A nanobody against a DUF4160 protein from Bacteroidaceae

A phenylalanine sits in a loop at this site, between a short run of strand and a helical surface that mixes leucine and tyrosine with lysines and glutamates. The site belongs to a DUF4160 domain-containing protein from Bacteroidaceae, and the binder was a 125-residue nanobody. All structures and outcomes described here were computed, and none was measured.

Target sequence: MPTVLDLFGLKFIIFTADRQPPHCHVKSSNGAAKFIIKDKVECVESTLKPKEQKLAEYVLEENLENIREAWKRIHGEF

Starting nanobody: EVQLQASGGGFVQPGGSLRLSCAASGYPLEYISMGWFRQAPGKEREFVSAIRPDRRGDTYYADSVKGRFTISRDNSKNTVYLQMNSLRAEDTATYYCAPFDPRNGRPIEEFEGYWGQGTQVTVSS

In silico complex, binder last:
């Protein structure tokens, strides 16, 4: 699956080949990050700039239900 | 290149109604929390109302406007609205829309420069 969300110069991606635990990749022109999606969003890898990191976290937290549904749609379960 | 355009203000008598609109170009509003804020001359900008992006559209209101103002969203038009009823003189202000941070009730700092001119609401007998 390509981009789930695309805004503020950030692409939020769930790959079909990804496996548990649920996570979302975030890419920009400056770097990338990986976030675990559970009850909360937890960053496990990042080379995003500080402003990009803050925006990525904001978008993920504001759209958690949509991201979880996208993961479930792509992988069959959350 | 991101623009937020607030419109729909005007002059109205006490007890009257107005509907404000906030339209965006450059990014979809359906994925962010949006807020209305207002500022009267000589006063600090204050929170009025906000709506979150979830499918249920969770809403927030300042105590001073609860029961009189209603915030709503039309994602097909990339627009957020503020229906203002039972207007009072103290509602006179310039109204601004901006991305909202639900953790502190303030605009997201990264967007402070993109608020636009706002729209003037004047309530006078």
């Amino acid at each position: 699956m390509p981009t789930v969300l695309d805004l503020f110069g950030l692409k939020f991606i769930i790959f079909t080949a990804d496996r548990q635990p649920p996570h979302c990749h975030v890419k920009s022109s400056n770097g990338a990050a990986k976030f675990i999606i559970k009850d909360k969003v937890e960053c496990v890898e990042s080379t995003l700039k500080p402003k990009e990191q803050k925006l990525a976290e904001y978008v993920l937290e504001e759209n958690l239900e949509n991201i979880r549904e996208a993961w479930k749609r792509i992988h069959g379960e959350f | 290149e991101v623009q937020l355009q607030a419109s729909g203000g005007g002059f109205v008598q006490p007890g009257g109604s107005l509907r404000l609109s906030c339209a965006a170009s450059g990014y979809p509003l359906e994925y962010i929390s949006m807020g209305w804020f207002r500022q009267a001359p000589g006063k600090e900008r204050e929170f009025v109302s906000a709506i979150r992006p979830d499918r249920r559209g969770d809403t927030y209101y300042a105590d001073s406007v609860k029961g009189r103002f209603t915030i709503s969203r039309d994602n097909s038009k990339n627009t957020v609205y503020l229906q203002m009823n039972s207007l009072r003189a103290e509602d006179t202000a310039t109204y601004y829309c901006a991305p909202f941070d639900p953790r502190n009730g303030r605009p997201i700092e990264e967007f402070e420069g993109y608020w636009g001119q706002g729209t003037q609401v004047t309530v006078s007998s």

Numbering runs sequentially along each chain, without an antibody scheme. In the starting model, the nanobody's CDR1 lay against target L5, F8, Y58, E62 and N63, CDR2 reached E62 and E69, and CDR3 covered F8, K51, L55, Y58 and E62. Each variant was made from the best design so far, the reference, and compared with it. Mutated positions are always the nanobody's.

The first variant changed P to D at position 102 in CDR3, where proline packed against target E62. The predicted consequence was a loss of binding, and the starting design stayed the reference. No reliable pose emerged. Aspartate probably both loosened the loop and brought a negative charge up to the glutamate.

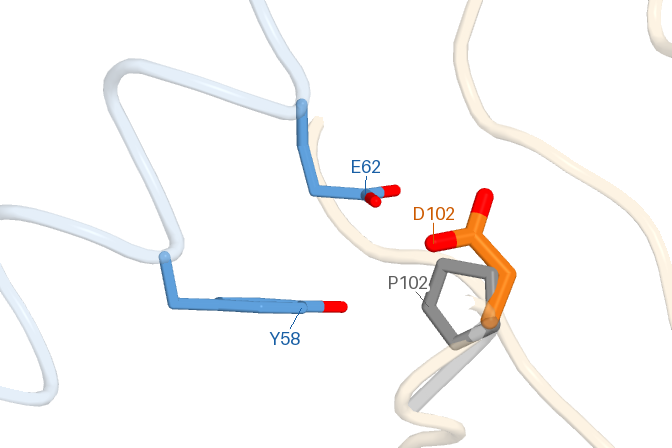
P to D at position 102 near target Y58 and E62, with the old side chain gray, the new one orange and target residues blue. Dashes in these pictures mark polar contacts in a single prediction; the description keeps to bonds found in a majority of the models.

For I to V at position 108, a CDR3 residue resting on target Y58, predicted binding was higher, and this became the reference. Valine kept that contact, while nanobody D101 gained packing on Y58, Y31 reached target L7, and S33 added a backbone hydrogen bond to E62. The smaller side chain may have let the loops settle closer.

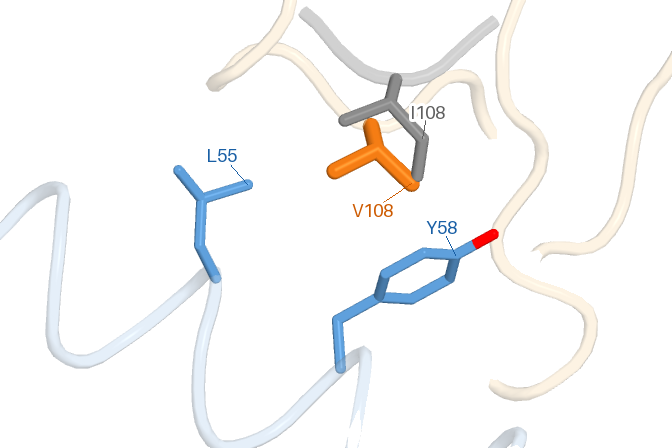
I to V at position 108, with target L55 and Y58.

Next came F to L at position 100, whose backbone hydrogen-bonded to target Y58. Modelled binding moved downward, so phenylalanine stayed. The hydrogen bond survived, but nanobody D101 lost its packing on Y58, suggesting that the ring supported the shape of CDR3.

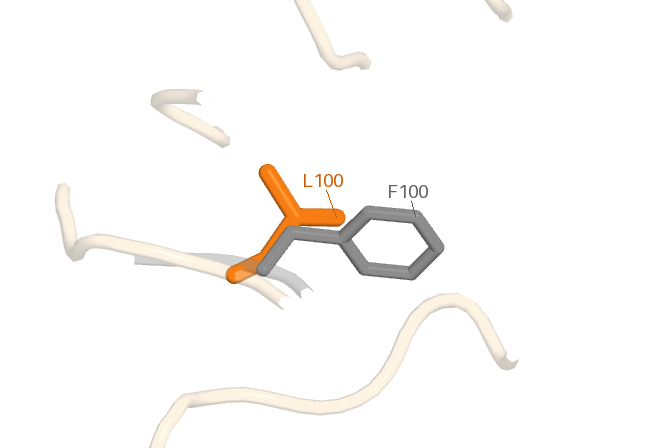
F to L at position 100, with no target residue close enough to draw.

One variant paired L to F at position 29 in CDR1 with F to L at position 111 in CDR3. L29 had no steady target contact, while F111 packed on target F8, L55 and Y58. Predicted binding was judged better, and both mutations were carried forward. F29 remained off the interface, and L111 kept F8 and L55 but left Y58. Nanobody Y31 lost target L7, and E110 lost a salt bridge to target K54. These contacts did not explain the gain, nor could this comparison divide the credit.

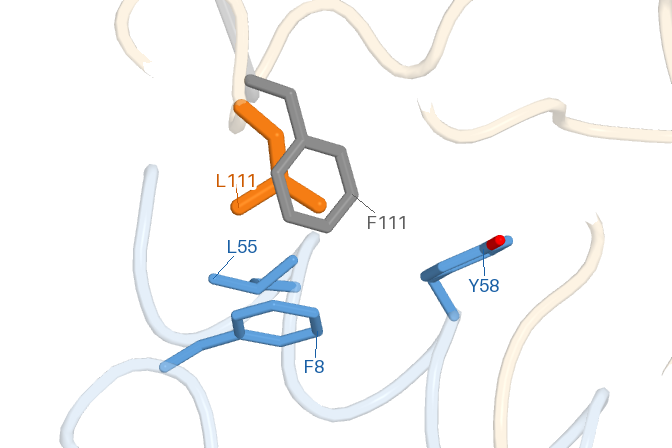
F to L at position 111, with target F8, L55 and Y58.

I to L at position 32 altered a CDR1 residue packed against target F8 and Y58. The prediction was reduced binding, and the reference stood. Leucine touched the same residues, and nanobody Y31 even regained target L7. Perhaps isoleucine's branching fitted the aromatic rings more closely, though the contacts alone did not show why.

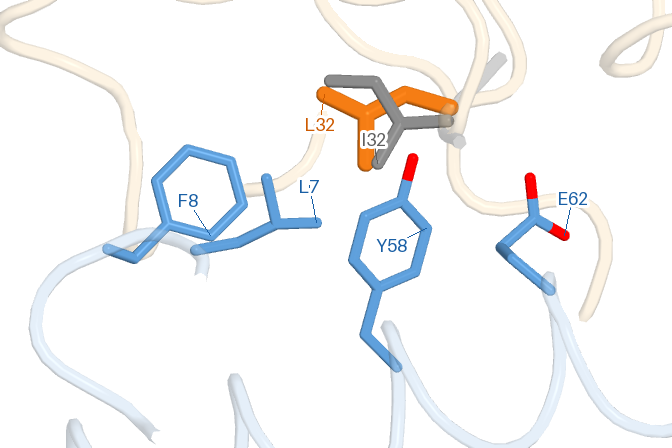
I to L at position 32, with target L7, F8, Y58 and E62.

With L to F at position 111, where leucine lay on target F8 and L55, the nanobody was expected to bind far worse, and leucine was kept. The model found no dependable pose. Phenylalanine had been accommodated here alongside L29, so the preference for leucine may depend on having F29.

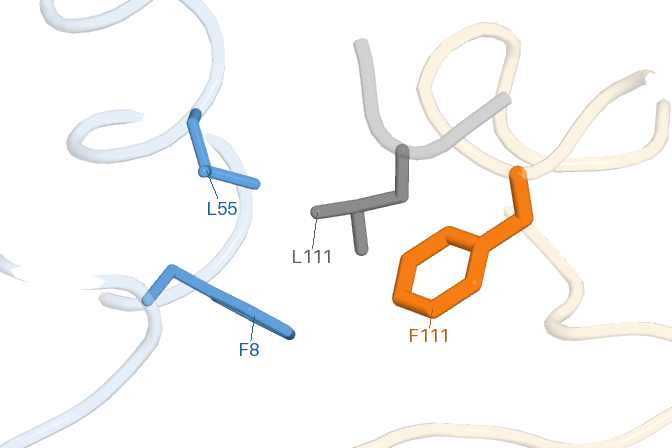
L to F at position 111, with target F8 and L55.

Y to F at position 31 removed the hydroxyl from a CDR1 residue that packed on target L5 and N63 and made a backbone hydrogen bond to N63. It made essentially no difference to predicted binding, and tyrosine stayed. Phenylalanine lost the packing on N63 but kept L5 and the hydrogen bond, so the hydroxyl seemed dispensable.

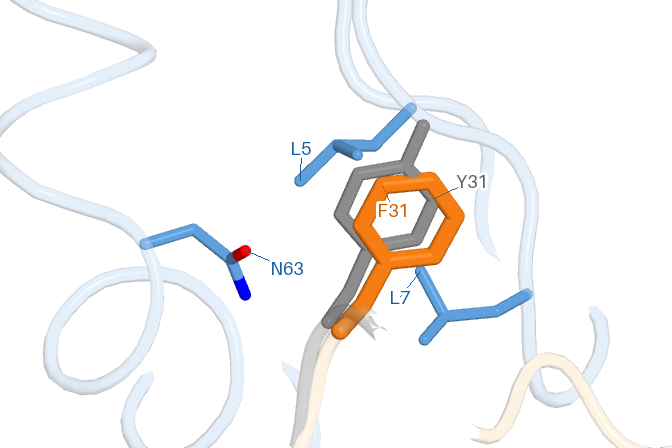
Y to F at position 31, with target L5, L7 and N63.

For P to L at position 102, replacing the proline against target E62, computed binding was lower, leaving the reference unchanged. Leucine made no steady target contact. Since an uncharged replacement also fell short, proline's compact ring and constrained backbone probably mattered in themselves.

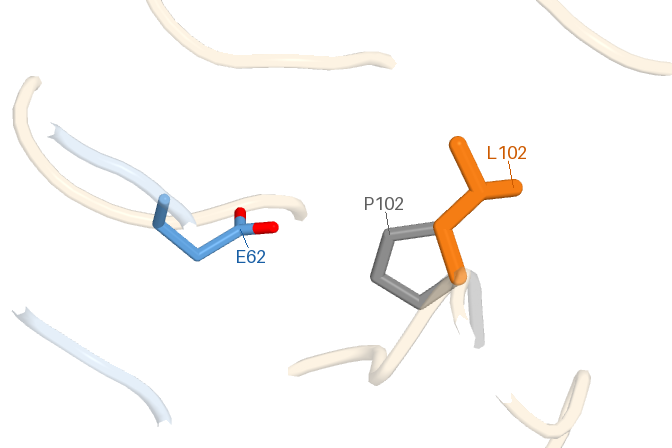
P to L at position 102, with target E62.

Y to D at position 31 was then combined with L to F at position 111, changing the residues on target L5 and N63 and on F8 and L55, respectively. Modelled binding fell sharply, and neither was kept. There was no trustworthy pose, but F111 alone had already produced that result, so little could be learned about aspartate.

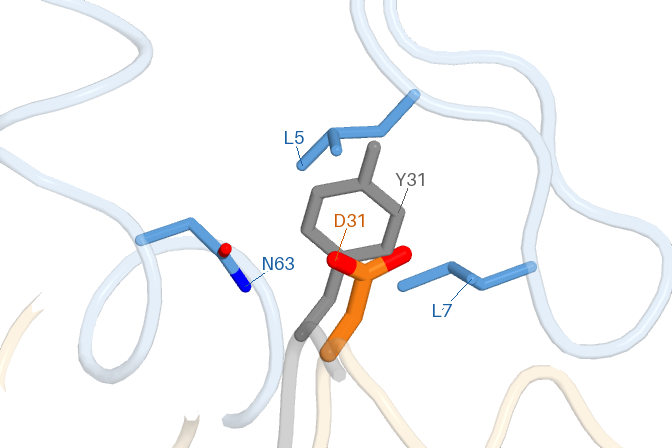
Y to D at position 31, with target L5, L7 and N63.

E to D at position 110 shortened a CDR3 side chain lying along target K51, K54 and L55. Its predicted binding was judged worse, and glutamate stayed. Aspartate touched only K51, and nanobody Y114 lost its packing on target F8. With the charge unchanged, reach was the likely problem.

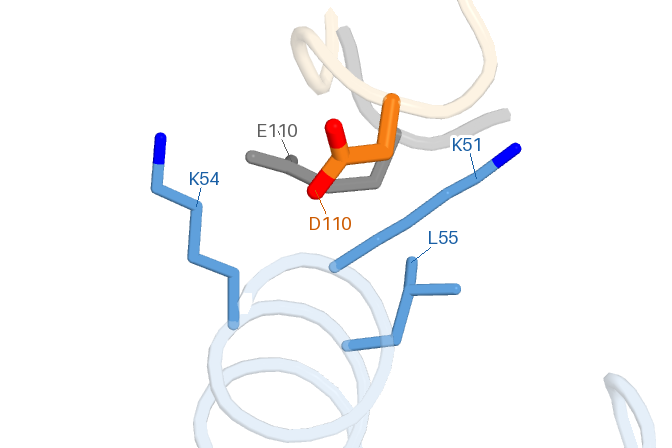
E to D at position 110, with target K51, K54 and L55.

S to L at position 33 replaced a CDR1 serine that hydrogen-bonded to target E62 through both backbone and side chain. The prediction was greatly reduced binding, and the reference held. No convincing pose was found. Leucine has no hydroxyl to offer the carboxylate, and its bulk probably crowded this polar spot.

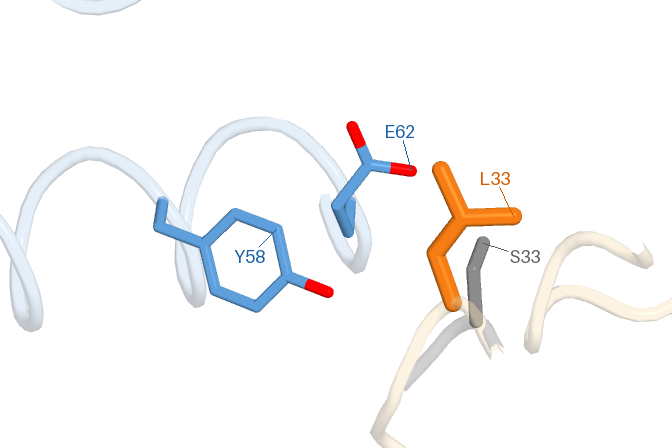
S to L at position 33, with target Y58 and E62.

With P to W at position 28, where the CDR1 proline only grazed target L7, the nanobody was expected to bind better, and this became the reference. Tryptophan packed on target F8, which nanobody Y27 no longer touched, and Y31 regained L7. The broad indole plausibly covered F8 more effectively.

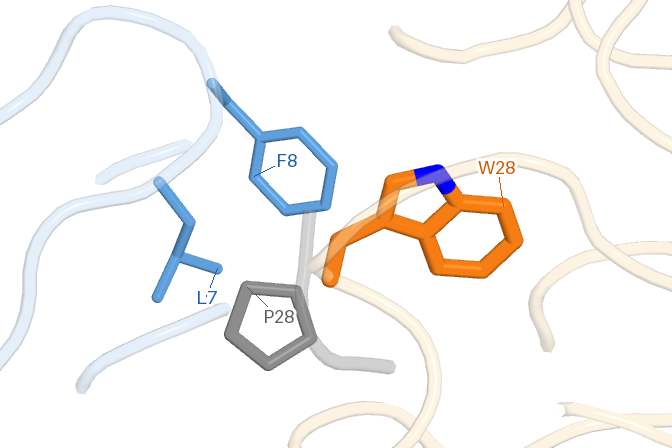
P to W at position 28, with target L7 and F8.

In CDR2, P to N at position 53 came with R to G at position 56. The proline brushed target E62, and the arginine had no steady contact. Predicted binding showed no real difference, so neither was adopted. N53 hydrogen-bonded to the backbone of E62, while G56 stayed off the target. The new bond may only have repaid the cost of displacing water or loosening the loop.

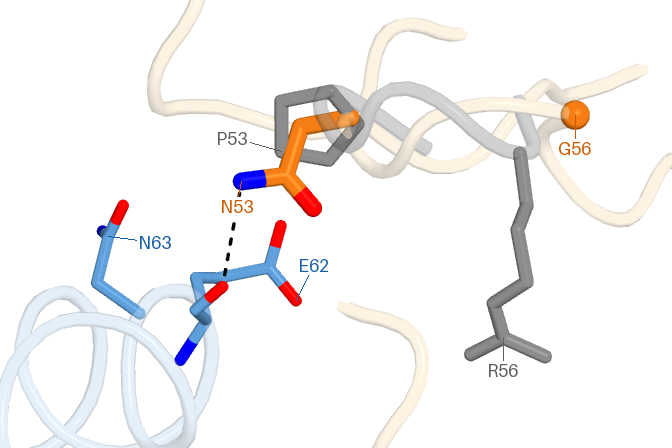
P to N at position 53 and R to G at position 56, with target E62 and N63.

Y to V at position 31 was paired with Y to T at position 114 in CDR3. Y31 packed on target L5 and L7 and bonded to N63 through its backbone, while Y114 packed on F8. Computed binding was lower, and both tyrosines stayed. V31 kept only the backbone bond, and T114 had no steady contact. New packing of nanobody V2 on F8 and W28 on L7 apparently did not compensate, though either mutation could have caused the loss.

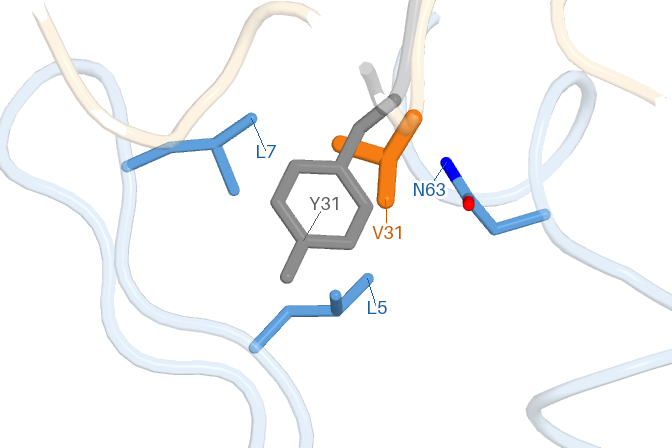
Y to V at position 31, with target L5, L7 and N63.

E to R at position 110 reversed the charge beside target K51, K54 and L55. Modelled binding moved steeply downward, and glutamate was retained. Arginine touched only L55, probably repelled by the lysines. Together with the aspartate result, this suggested that both length and charge counted.

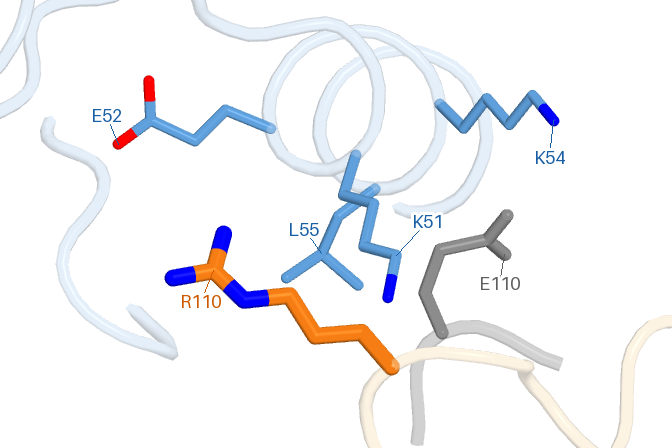
E to R at position 110, with target K51, E52, K54 and L55.

G to W at position 105 enlarged a CDR3 residue with no steady target contact. Its predicted binding was judged about equivalent, and glycine stayed. Tryptophan found no lasting contact either, and nanobody R103 lost its packing on target E61. The ring presumably pointed away from the interface.

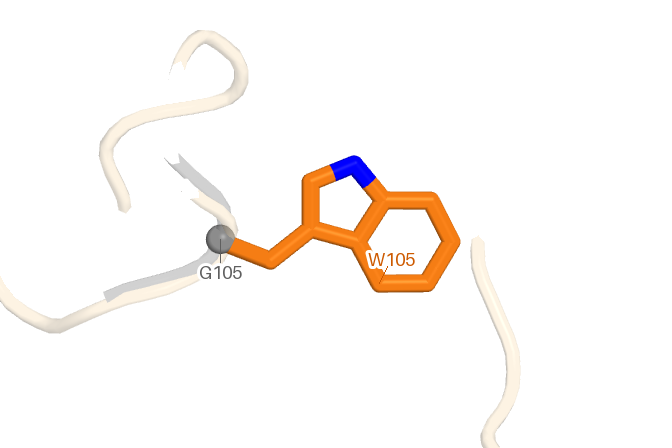
G to W at position 105, with no target residue close enough to draw.

W to L at position 28 replaced the indole lying on target F8. The prediction was much weaker binding, so tryptophan stayed. Leucine still touched F8, which suggested that the benefit came from a large aromatic face and that hydrophobic contact alone was insufficient.

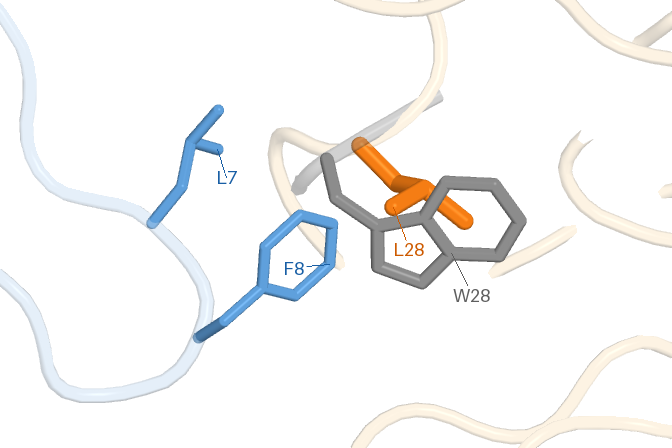
W to L at position 28, with target L7 and F8.

P to Y at position 53 and P to H at position 102 replaced the prolines that brushed and packed on target E62, respectively. The nanobody was expected to bind worse, and neither was kept. Y53 packed on E62 and N63 and bonded to the E62 backbone, and H102 also hydrogen-bonded to E62, but nanobody R52 lost its salt bridge to that glutamate. Losing the bridge or P102 may have outweighed the additions, though the two mutations were not separated.

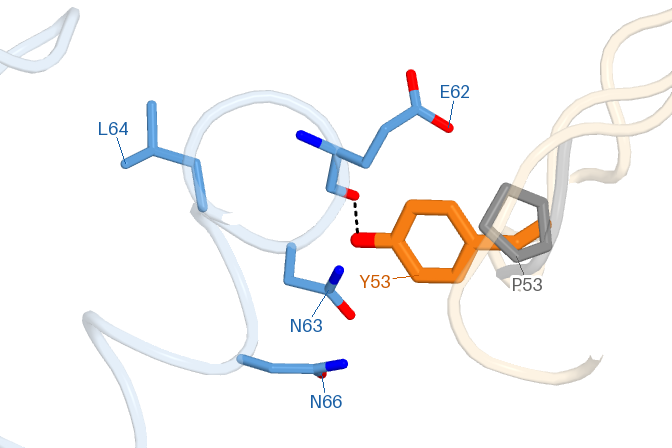
P to Y at position 53, with target E62, N63, L64 and N66.

The best design overall carried P to W at position 28, L to F at position 29, I to V at position 108 and F to L at position 111. Its predicted binding was far better than the start's, and its interface was modelled with confidence.

Final nanobody: EVQLQASGGGFVQPGGSLRLSCAASGYWFEYISMGWFRQAPGKEREFVSAIRPDRRGDTYYADSVKGRFTISRDNSKNTVYLQMNSLRAEDTATYYCAPFDPRNGRPVEELEGYWGQGTQVTVSS

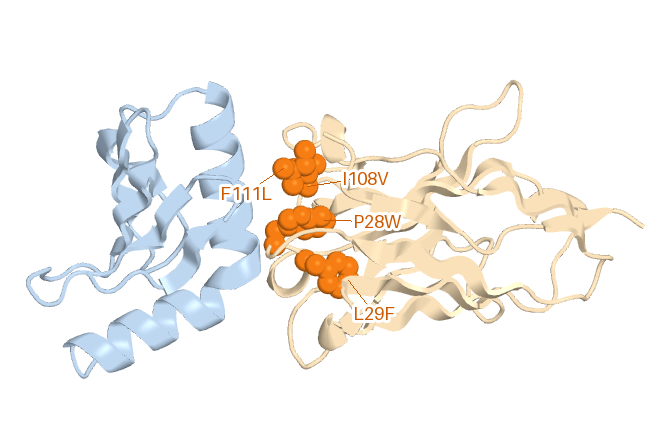
The final complex, with the target pale blue, the nanobody pale orange and side chains differing from the start as orange spheres.

Against this target, the predictions favor hydrophobic cover around F8, supplied by nanobody W28, I32, L111 and Y114, with a large aromatic at 28 and, alongside F29, leucine at 111. Target Y58 is best met by I32 and the small V108, with D101 and R103 packing nearby and F100 apparently supporting the loop. An aromatic ring at 31, with or without a hydroxyl, suits the patch beside target L5 and N63.

On the polar side, the predictions favor a small hydrogen-bonding serine at 33, the R52 salt bridge and proline at 102 around target E62, and a full-length glutamate at 110 along K51, K54 and L55. They disfavor bulk at 33, replacing P102, shortening or reversing the charge at 110, and leucine at 28, 32 or 100. Extra hydrogen bonds from position 53 and added bulk at 105 brought no predicted benefit in the variants tried.